The starting design was a 117-residue nanobody modelled against a bacterial minor capsid protein, where it lay along a mostly helical surface and an adjoining loop.

Target sequence: MSINVSPTDILNTVARSLVATEKFANIEEALKQMALAAVRNKIAYYRRRIRTLERKYATDFNTFTTRLQGRATPTEEDDWLAWRSAQSMEADWRKVYQDLLNGGNR

Starting nanobody, numbered sequentially rather than by an antibody scheme: QLQLVESGGGLVQAGGSMRLSCAASGSIKGRFMGWHRQAPGKQRELVAAIARNGIFYDDSVKGRFTISRDNTKNTVYLQMNSLKVEDTAVYYCARFYPGSSGPSFYWGQGTQVTVSS

Co-folded model of the target and the binder:
């Protein structure tokens, strides 16, 4: 027999194992917690990118921006953009996190 | 000093598309260029920017607007799709200098974009 395992079947298999082993009440709860964990990982990724830039320049974004005073090198311009983009992405993923919490508590 | 001239604005129906152009008097290769907009009664805001190695979009335009440049024509473009009435503003191209608030930002007349419902 040839078995093609769908992504949903894979997710359900993992969720059933989590229910059996991790004391989740049901498959829906396990899937919600898996989704929340994935979103937390995204938030953590962008926070790490921001912290790397904070260490590189020894400052926060607003102070970094002020210190450039219109004299940014091309590297600093790239980093400024990456920093602002990472802040935007973190905010977006935090919104997703809150939406998942609220939708799960309907 | 780099001279910048915006063009391509006009009247467009909501849901429509428009392409803005920003012609520069000299090389823009590797330079931090940005599109800003100012709606009536509001402060000028950054819409999109292009640096040597990256692009930024404001959340209000992500997925709808695309910034690009052609270094051989010394021109920056803003492709605007799925336009909304809220996109109505004067659009300005600028050589962008983070942390500058003075006259080192060169602002021309801009180009008016009007989105009708």
């Amino acid at each position: 027999m040839s078995i093609n395992v769908s992504p949903t079947d894979i997710l359900n298999t993992v969720a059933r194992s989590l229910v059996a082993t991790e004391k989740f009440a049901n498959i829906e709860e396990a899937l919600k917690q898996m989704a929340l964990a994935a979103v937390r990982n995204k938030i953590a990724y962008y926070r790490r990118r921001i912290r790397t830039l904070e260490r590189k320049y020894a400052t926060d974004f607003n102070t970094f921006t002020t210190r450039l005073q219109g004299r940014a090198t091309p590297t600093e311009e790239d980093d400024w953009l990456a920093w602002r983009s990472a802040q935007s992405m973190e905010a977006d993923w935090r919104k997703v996190y809150q939406d998942l919490l609220n939708g799960g508590n309907r | 000093q780099l001279q910048l001239v915006e063009s391509g604005g006009g009247l467009v129906q909501a849901g429509g598309s428009m392409r803005l152009s920003c012609a520069a008097s000299g090389s823009i290769k590797g330079r931090f260029m940005g599109w800003h907009r100012q709606a009536p009664g509001k402060q000028r805001e950054l819409v999109a920017a292009i640096a040597r190695n990256g692009i930024f979009y404001d959340d209000s335009v992500k997925g709808r607007f695309t910034i690009s440049r052609d270094n051989t024509k010394n021109t920056v473009y803003l492709q605007m799709n799925s336009l909304k009435v809220e996109d109505t503003a004067v659009y300005y191209c600028a050589r962008f200098y983070p942390g500058s608030s003075g006259p080192s930002f060169y602002w021309g007349q801009g180009t008016q974009v009007t989105v009708s419902s």

Binder F32 in CDR1 rested against target E77, W80 and L81. In CDR2, R52 and N53 hydrogen-bonded to target D78, while F56 covered target L81, R84 and S85. CDR3 supplied a salt bridge from R95 to target E77 and reached target L68, G70 and W80 through residues 96 to 98. Framework K62 paired with target D92. All structures and mutational effects described here came from computation, not from experiment.

The first design, K29A, scored about level with the start, which remained the reference (the best design so far). Neither lysine nor alanine at this CDR1 position kept a steady contact with the target.

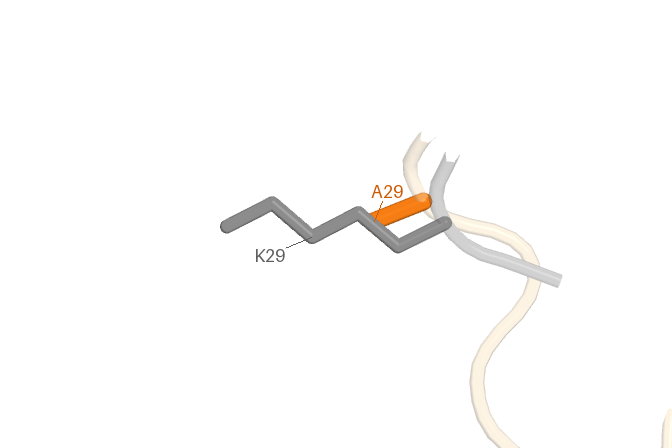
K29A, with no target residue near enough to draw; close-ups show old side chains in gray, new ones in orange and target residues in blue. These views use one predicted model apiece and draw its polar contacts as dashes; a bond that most other predictions lack is treated as absent in the text.

With F56N and P98W, computed binding went down sharply, and the nanobody could not be placed reliably. F56 had covered part of the target helix, and P98 had fitted against target L68 and W80 with a backbone hydrogen bond to G70. Lost nonpolar surface at one site or added bulk at the other could have been responsible.

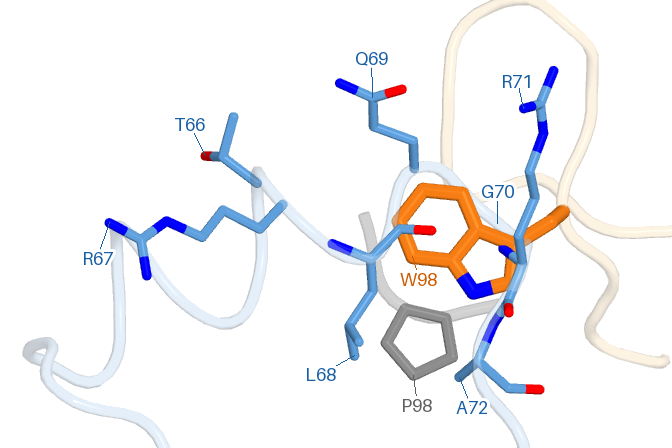
P98W laid onto the reference pose, beside target residues T66 to A72.

The pair I55Q and R95A scored far below the reference, again without a dependable pose. Binder I55 had only grazed target L81 and S85, whereas R95 had paired with target E77. Loss of that salt bridge was a plausible cause, although the mutations were not separated.

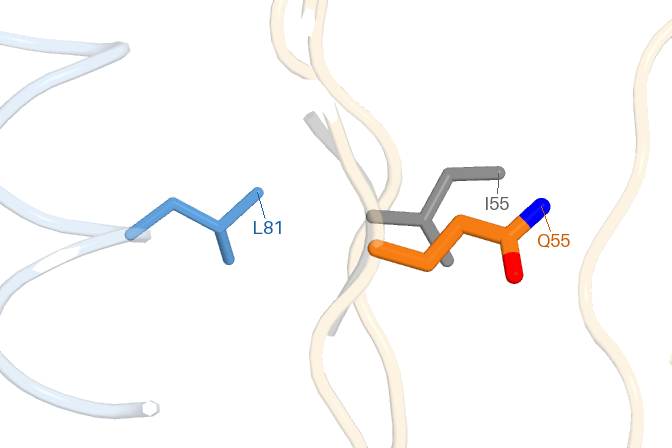
I55Q beside target L81.

G54S in CDR2 was computed to be favorable and was carried forward. Glycine had scarcely reached the target, but serine packed against target D78, L81 and A82 and hydrogen-bonded to D78 through both backbone and side chain. Binder A49 and A51 also settled against target L81, although N53 and F96 lost contacts. A small side chain appeared to fill space that glycine had left empty.

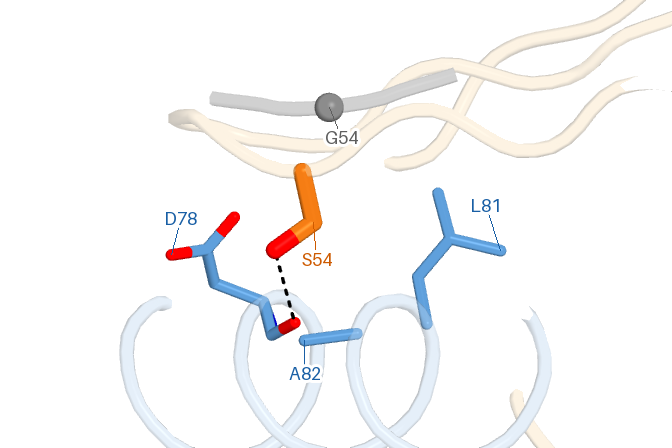
G54S with target D78, L81 and A82.

When K29A and F32V were added, computed binding went up, and both entered the reference. Position 29 still made no steady contact, and its earlier neutral result pointed to F32V. Valine gave up target W80 but kept E77 and L81 and gained a backbone hydrogen bond to E77, while binder F96 regained W80. The smaller side chain may have let the CDR1 backbone approach the helix.

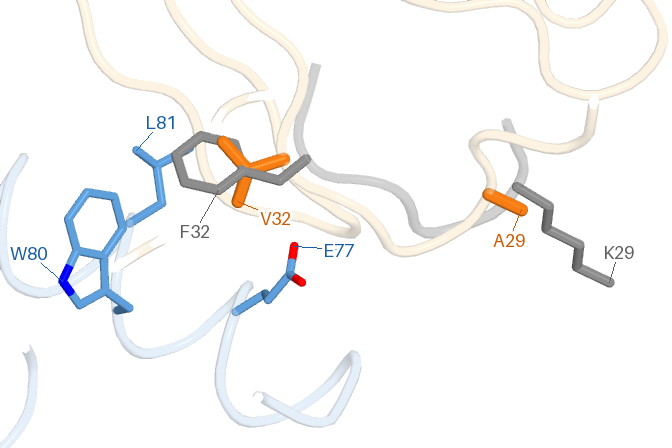
F32V and K29A, with target E77, W80 and L81.

S54M with I55F was expected to hurt greatly, and the model found no convincing placement. Serine had sat closely against target D78, L81 and A82, and the backbone of I55 had bonded to target S85. Enlarging these neighbouring residues may have crowded CDR2 off the helix.

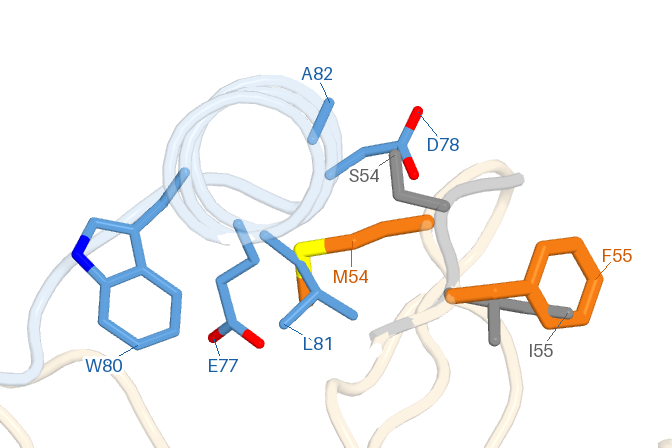
S54M and I55F laid onto the reference pose, near target E77, D78, W80, L81 and A82.

R31S in CDR1 scored far below the reference. There, arginine formed a salt bridge with target E77, lay against P74 and hydrogen-bonded to the backbone of A72. Serine merely brushed E77, and binder R52, F56 and P98 each lost a contact. The short, neutral side chain presumably lacked the reach and charge suited to this acidic site.

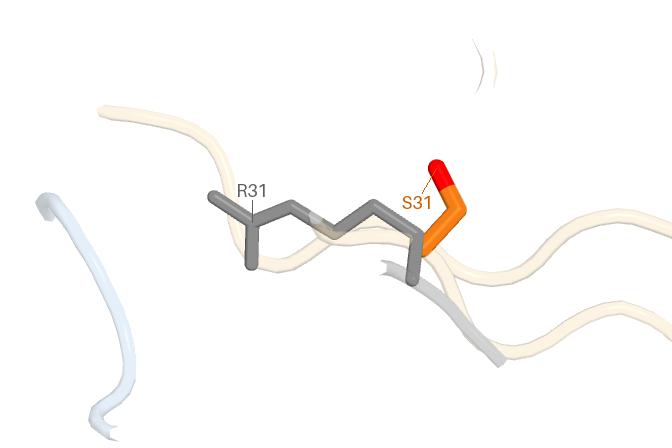
R31S, with the old binder laid onto the new pose and no target residue near enough to draw.

Combining S54G with G99Y was computed to be strongly unfavorable and left the pose uncertain. The first mutation removed serine's contacts with target D78, L81 and A82. The second put a large ring where glycine had skimmed target T65 and Q69. Since earlier designs had docked with G54, the tyrosine probably contributed.

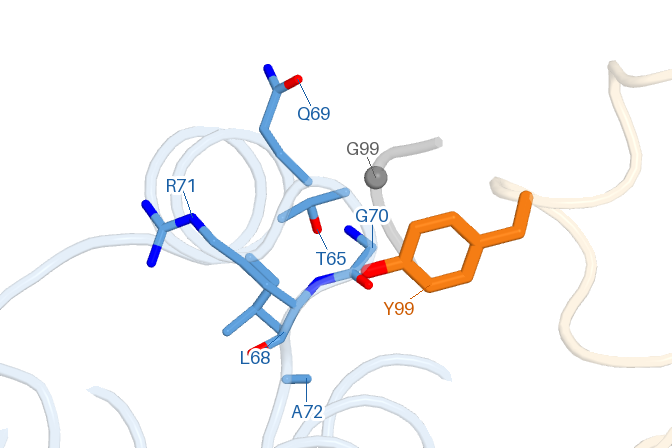
G99Y laid onto the reference pose, near target T65 and L68 to A72.

R31K together with F56L left computed binding essentially unchanged, and the reference was retained. Leucine kept the packing against target L81, R84 and S85, losing S88, which suggested that an aromatic ring was dispensable. Lysine made only glancing contact with target E77, much as serine had, so the contacts did not explain why this design fared so differently from R31S. The retained positive charge may have mattered.

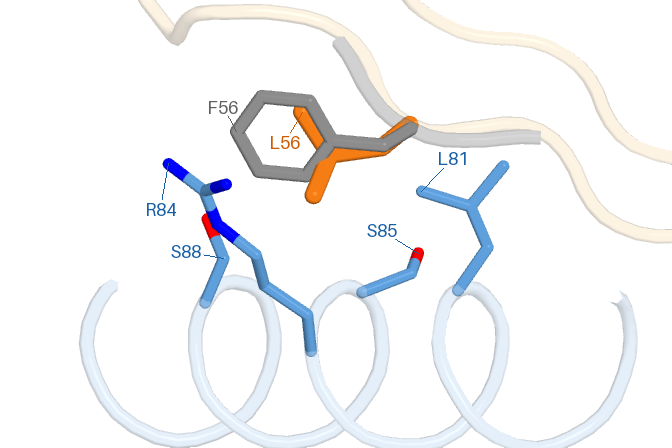
F56L with target L81, R84, S85 and S88.

With V32N, computed binding went down. Asparagine kept the backbone hydrogen bond to target E77 and added another to that residue's backbone, but it lost L81 and the pose shifted. Binder A51 also left L81, and R52 lost its bond to target T75. A polar amide seemed a poor partner for the leucine, despite the extra hydrogen bond.

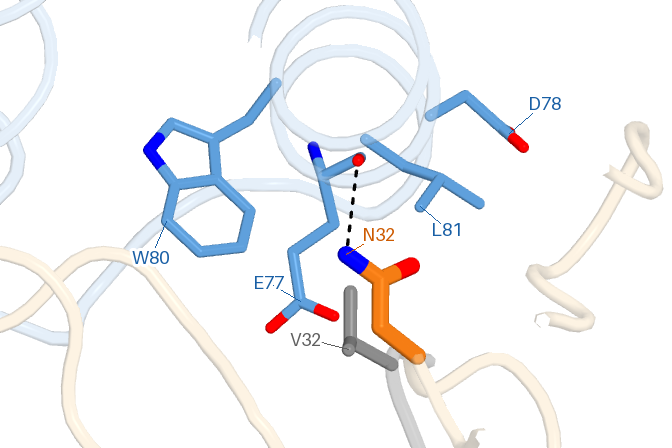
V32N with target E77, D78, W80 and L81.

The R52Y design scored far below the reference and had no trustworthy pose. Arginine had hydrogen-bonded to target T75 and lain against D78. A rigid, neutral ring was probably less suited to this acidic stretch than a flexible, positive side chain.

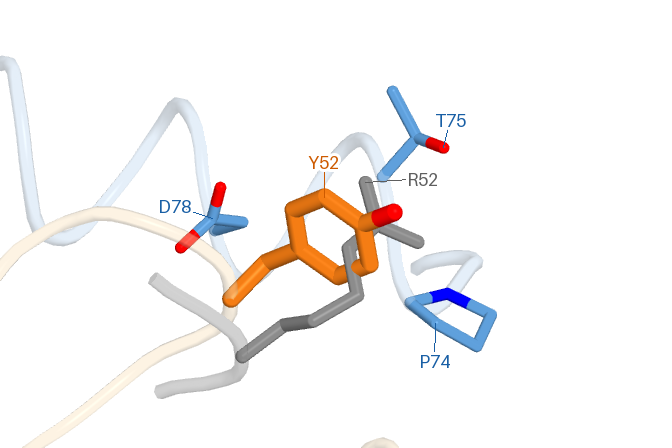
R52Y laid onto the reference pose, beside target P74, T75 and D78.

R31Q with S54R was expected to hurt severely, and no reliable complex emerged. Glutamine removed the charge that had paired with target E77, while arginine brought a long side chain into serine's snug site at target D78, L81 and A82. Either could have disrupted the interface.

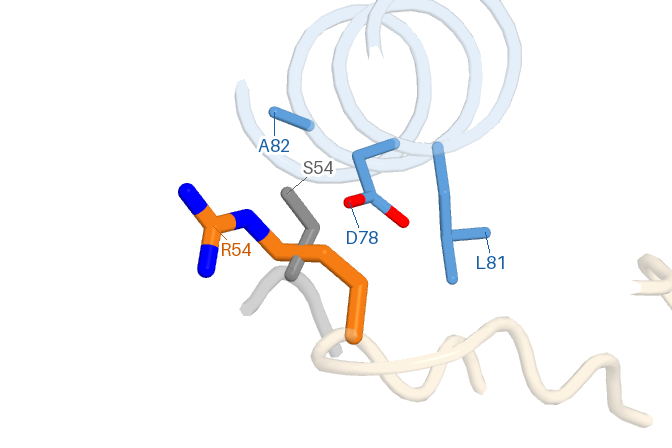
S54R, from the design also carrying R31Q, with target D78, L81 and A82.

Pairing S54R with G30A was computed to be strongly unfavorable. Binder A30 touched target P74, but R54 lost the hydrogen bonds to target D78, kept only A82 of its packing partners and approached the target's positively charged R49. Binder I55 also lost its bond to target S85. Bulk and charge repulsion at position 54 offered a likely explanation, although S54R was never tested alone.

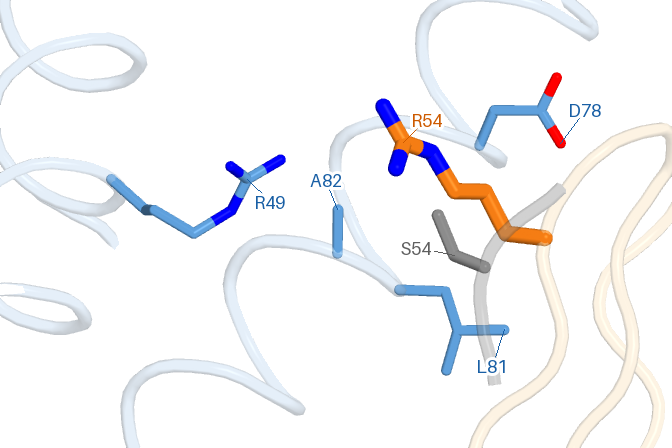
S54R, from the design also carrying G30A, with target R49, D78, L81 and A82.

For F56S with R95K, computed binding went down steeply. Serine retained only target L81 from the patch that phenylalanine had covered, and lysine failed to maintain the salt bridge to target E77. Positive charge alone thus did not preserve that contact, though the penalty could not be divided between the mutations.

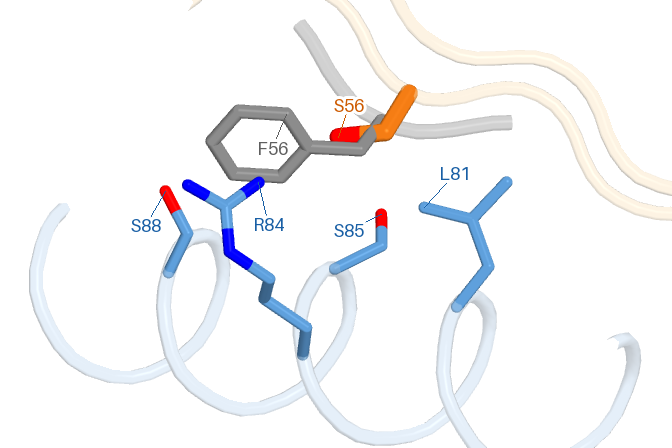
F56S with target L81, R84, S85 and S88.

S54A with S100K scored above the reference and replaced it. Alanine kept the backbone hydrogen bond to target D78 and the packing against D78, L81 and A82, suggesting that serine's size had mattered more than its hydroxyl. Binder K100 lightly touched target Q69 and G70, where serine had made no steady contact. Binder R52 regained a backbone bond to D78, while P98 lost target L68. Neither mutation could be credited alone.

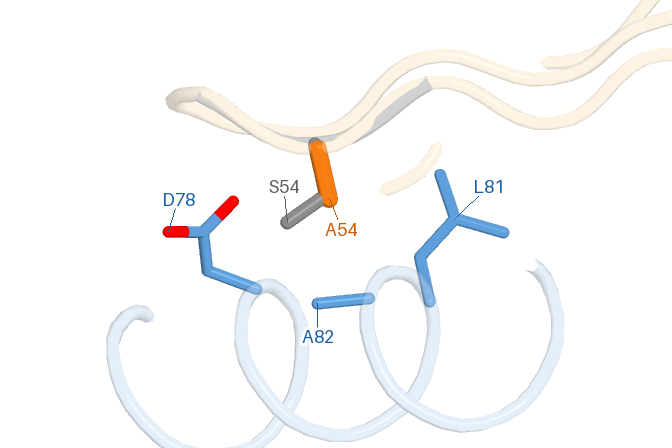
S54A with target D78, L81 and A82.

V32L was expected to help and was kept. In the reference, valine packed only against target E77. Leucine reached W80 and L81 as well, while preserving the backbone bond to E77, and binder Y97 and P98 regained target G70 and L68, respectively. Leucine appeared to combine the nonpolar reach of phenylalanine with the backbone approach allowed by valine.

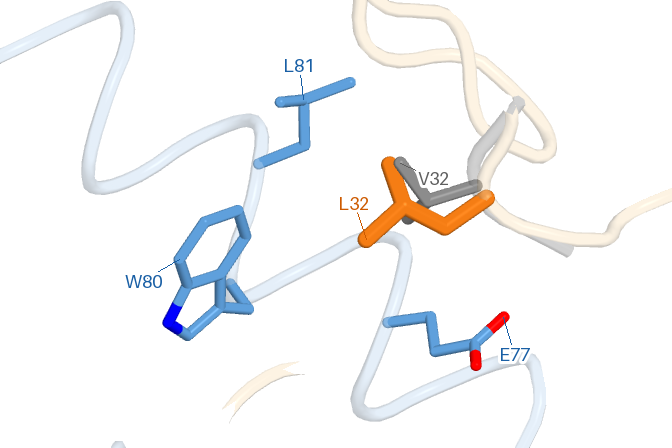
V32L with target E77, W80 and L81.

This last design was the best overall. It carried K29A, F32L, G54A and S100K, scored far above the start and had a confidently predicted interface.

Final sequence: QLQLVESGGGLVQAGGSMRLSCAASGSIAGRLMGWHRQAPGKQRELVAAIARNAIFYDDSVKGRFTISRDNTKNTVYLQMNSLKVEDTAVYYCARFYPGKSGPSFYWGQGTQVTVSS

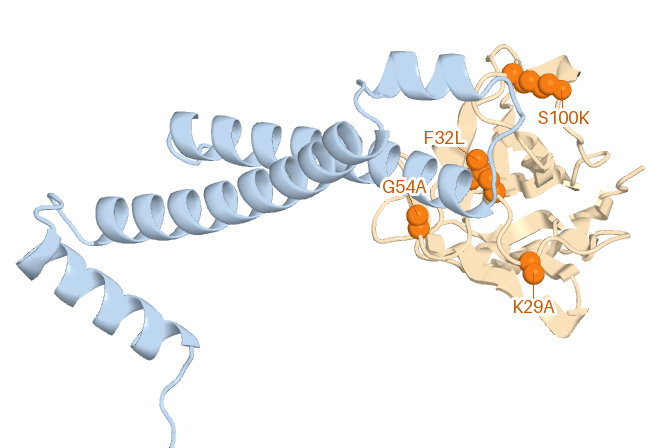
The final complex, with the target in pale blue, the binder in pale orange and side chains that differ from the start as orange spheres.

Taken together, the predictions favored a binder that met target E77 and D78 with positive side chains and backbone hydrogen bonds while covering the nonpolar W80 and L81. On the binder, this meant arginine at 52 and 95, a long positive residue at 31, an aliphatic residue at 32 (preferably leucine), alanine or serine at 54, and a sizeable hydrophobe such as phenylalanine or leucine at 56. Binder F96 to P98 covered target W80 and the loop at G70, whereas position 29 mattered little. The predictions disfavored serine at 31, asparagine at 32 and tyrosine at 52. On the less direct evidence of paired mutations, they also argued against bulk at 54, 98 or 99, small polar residues at 56, and replacing R95.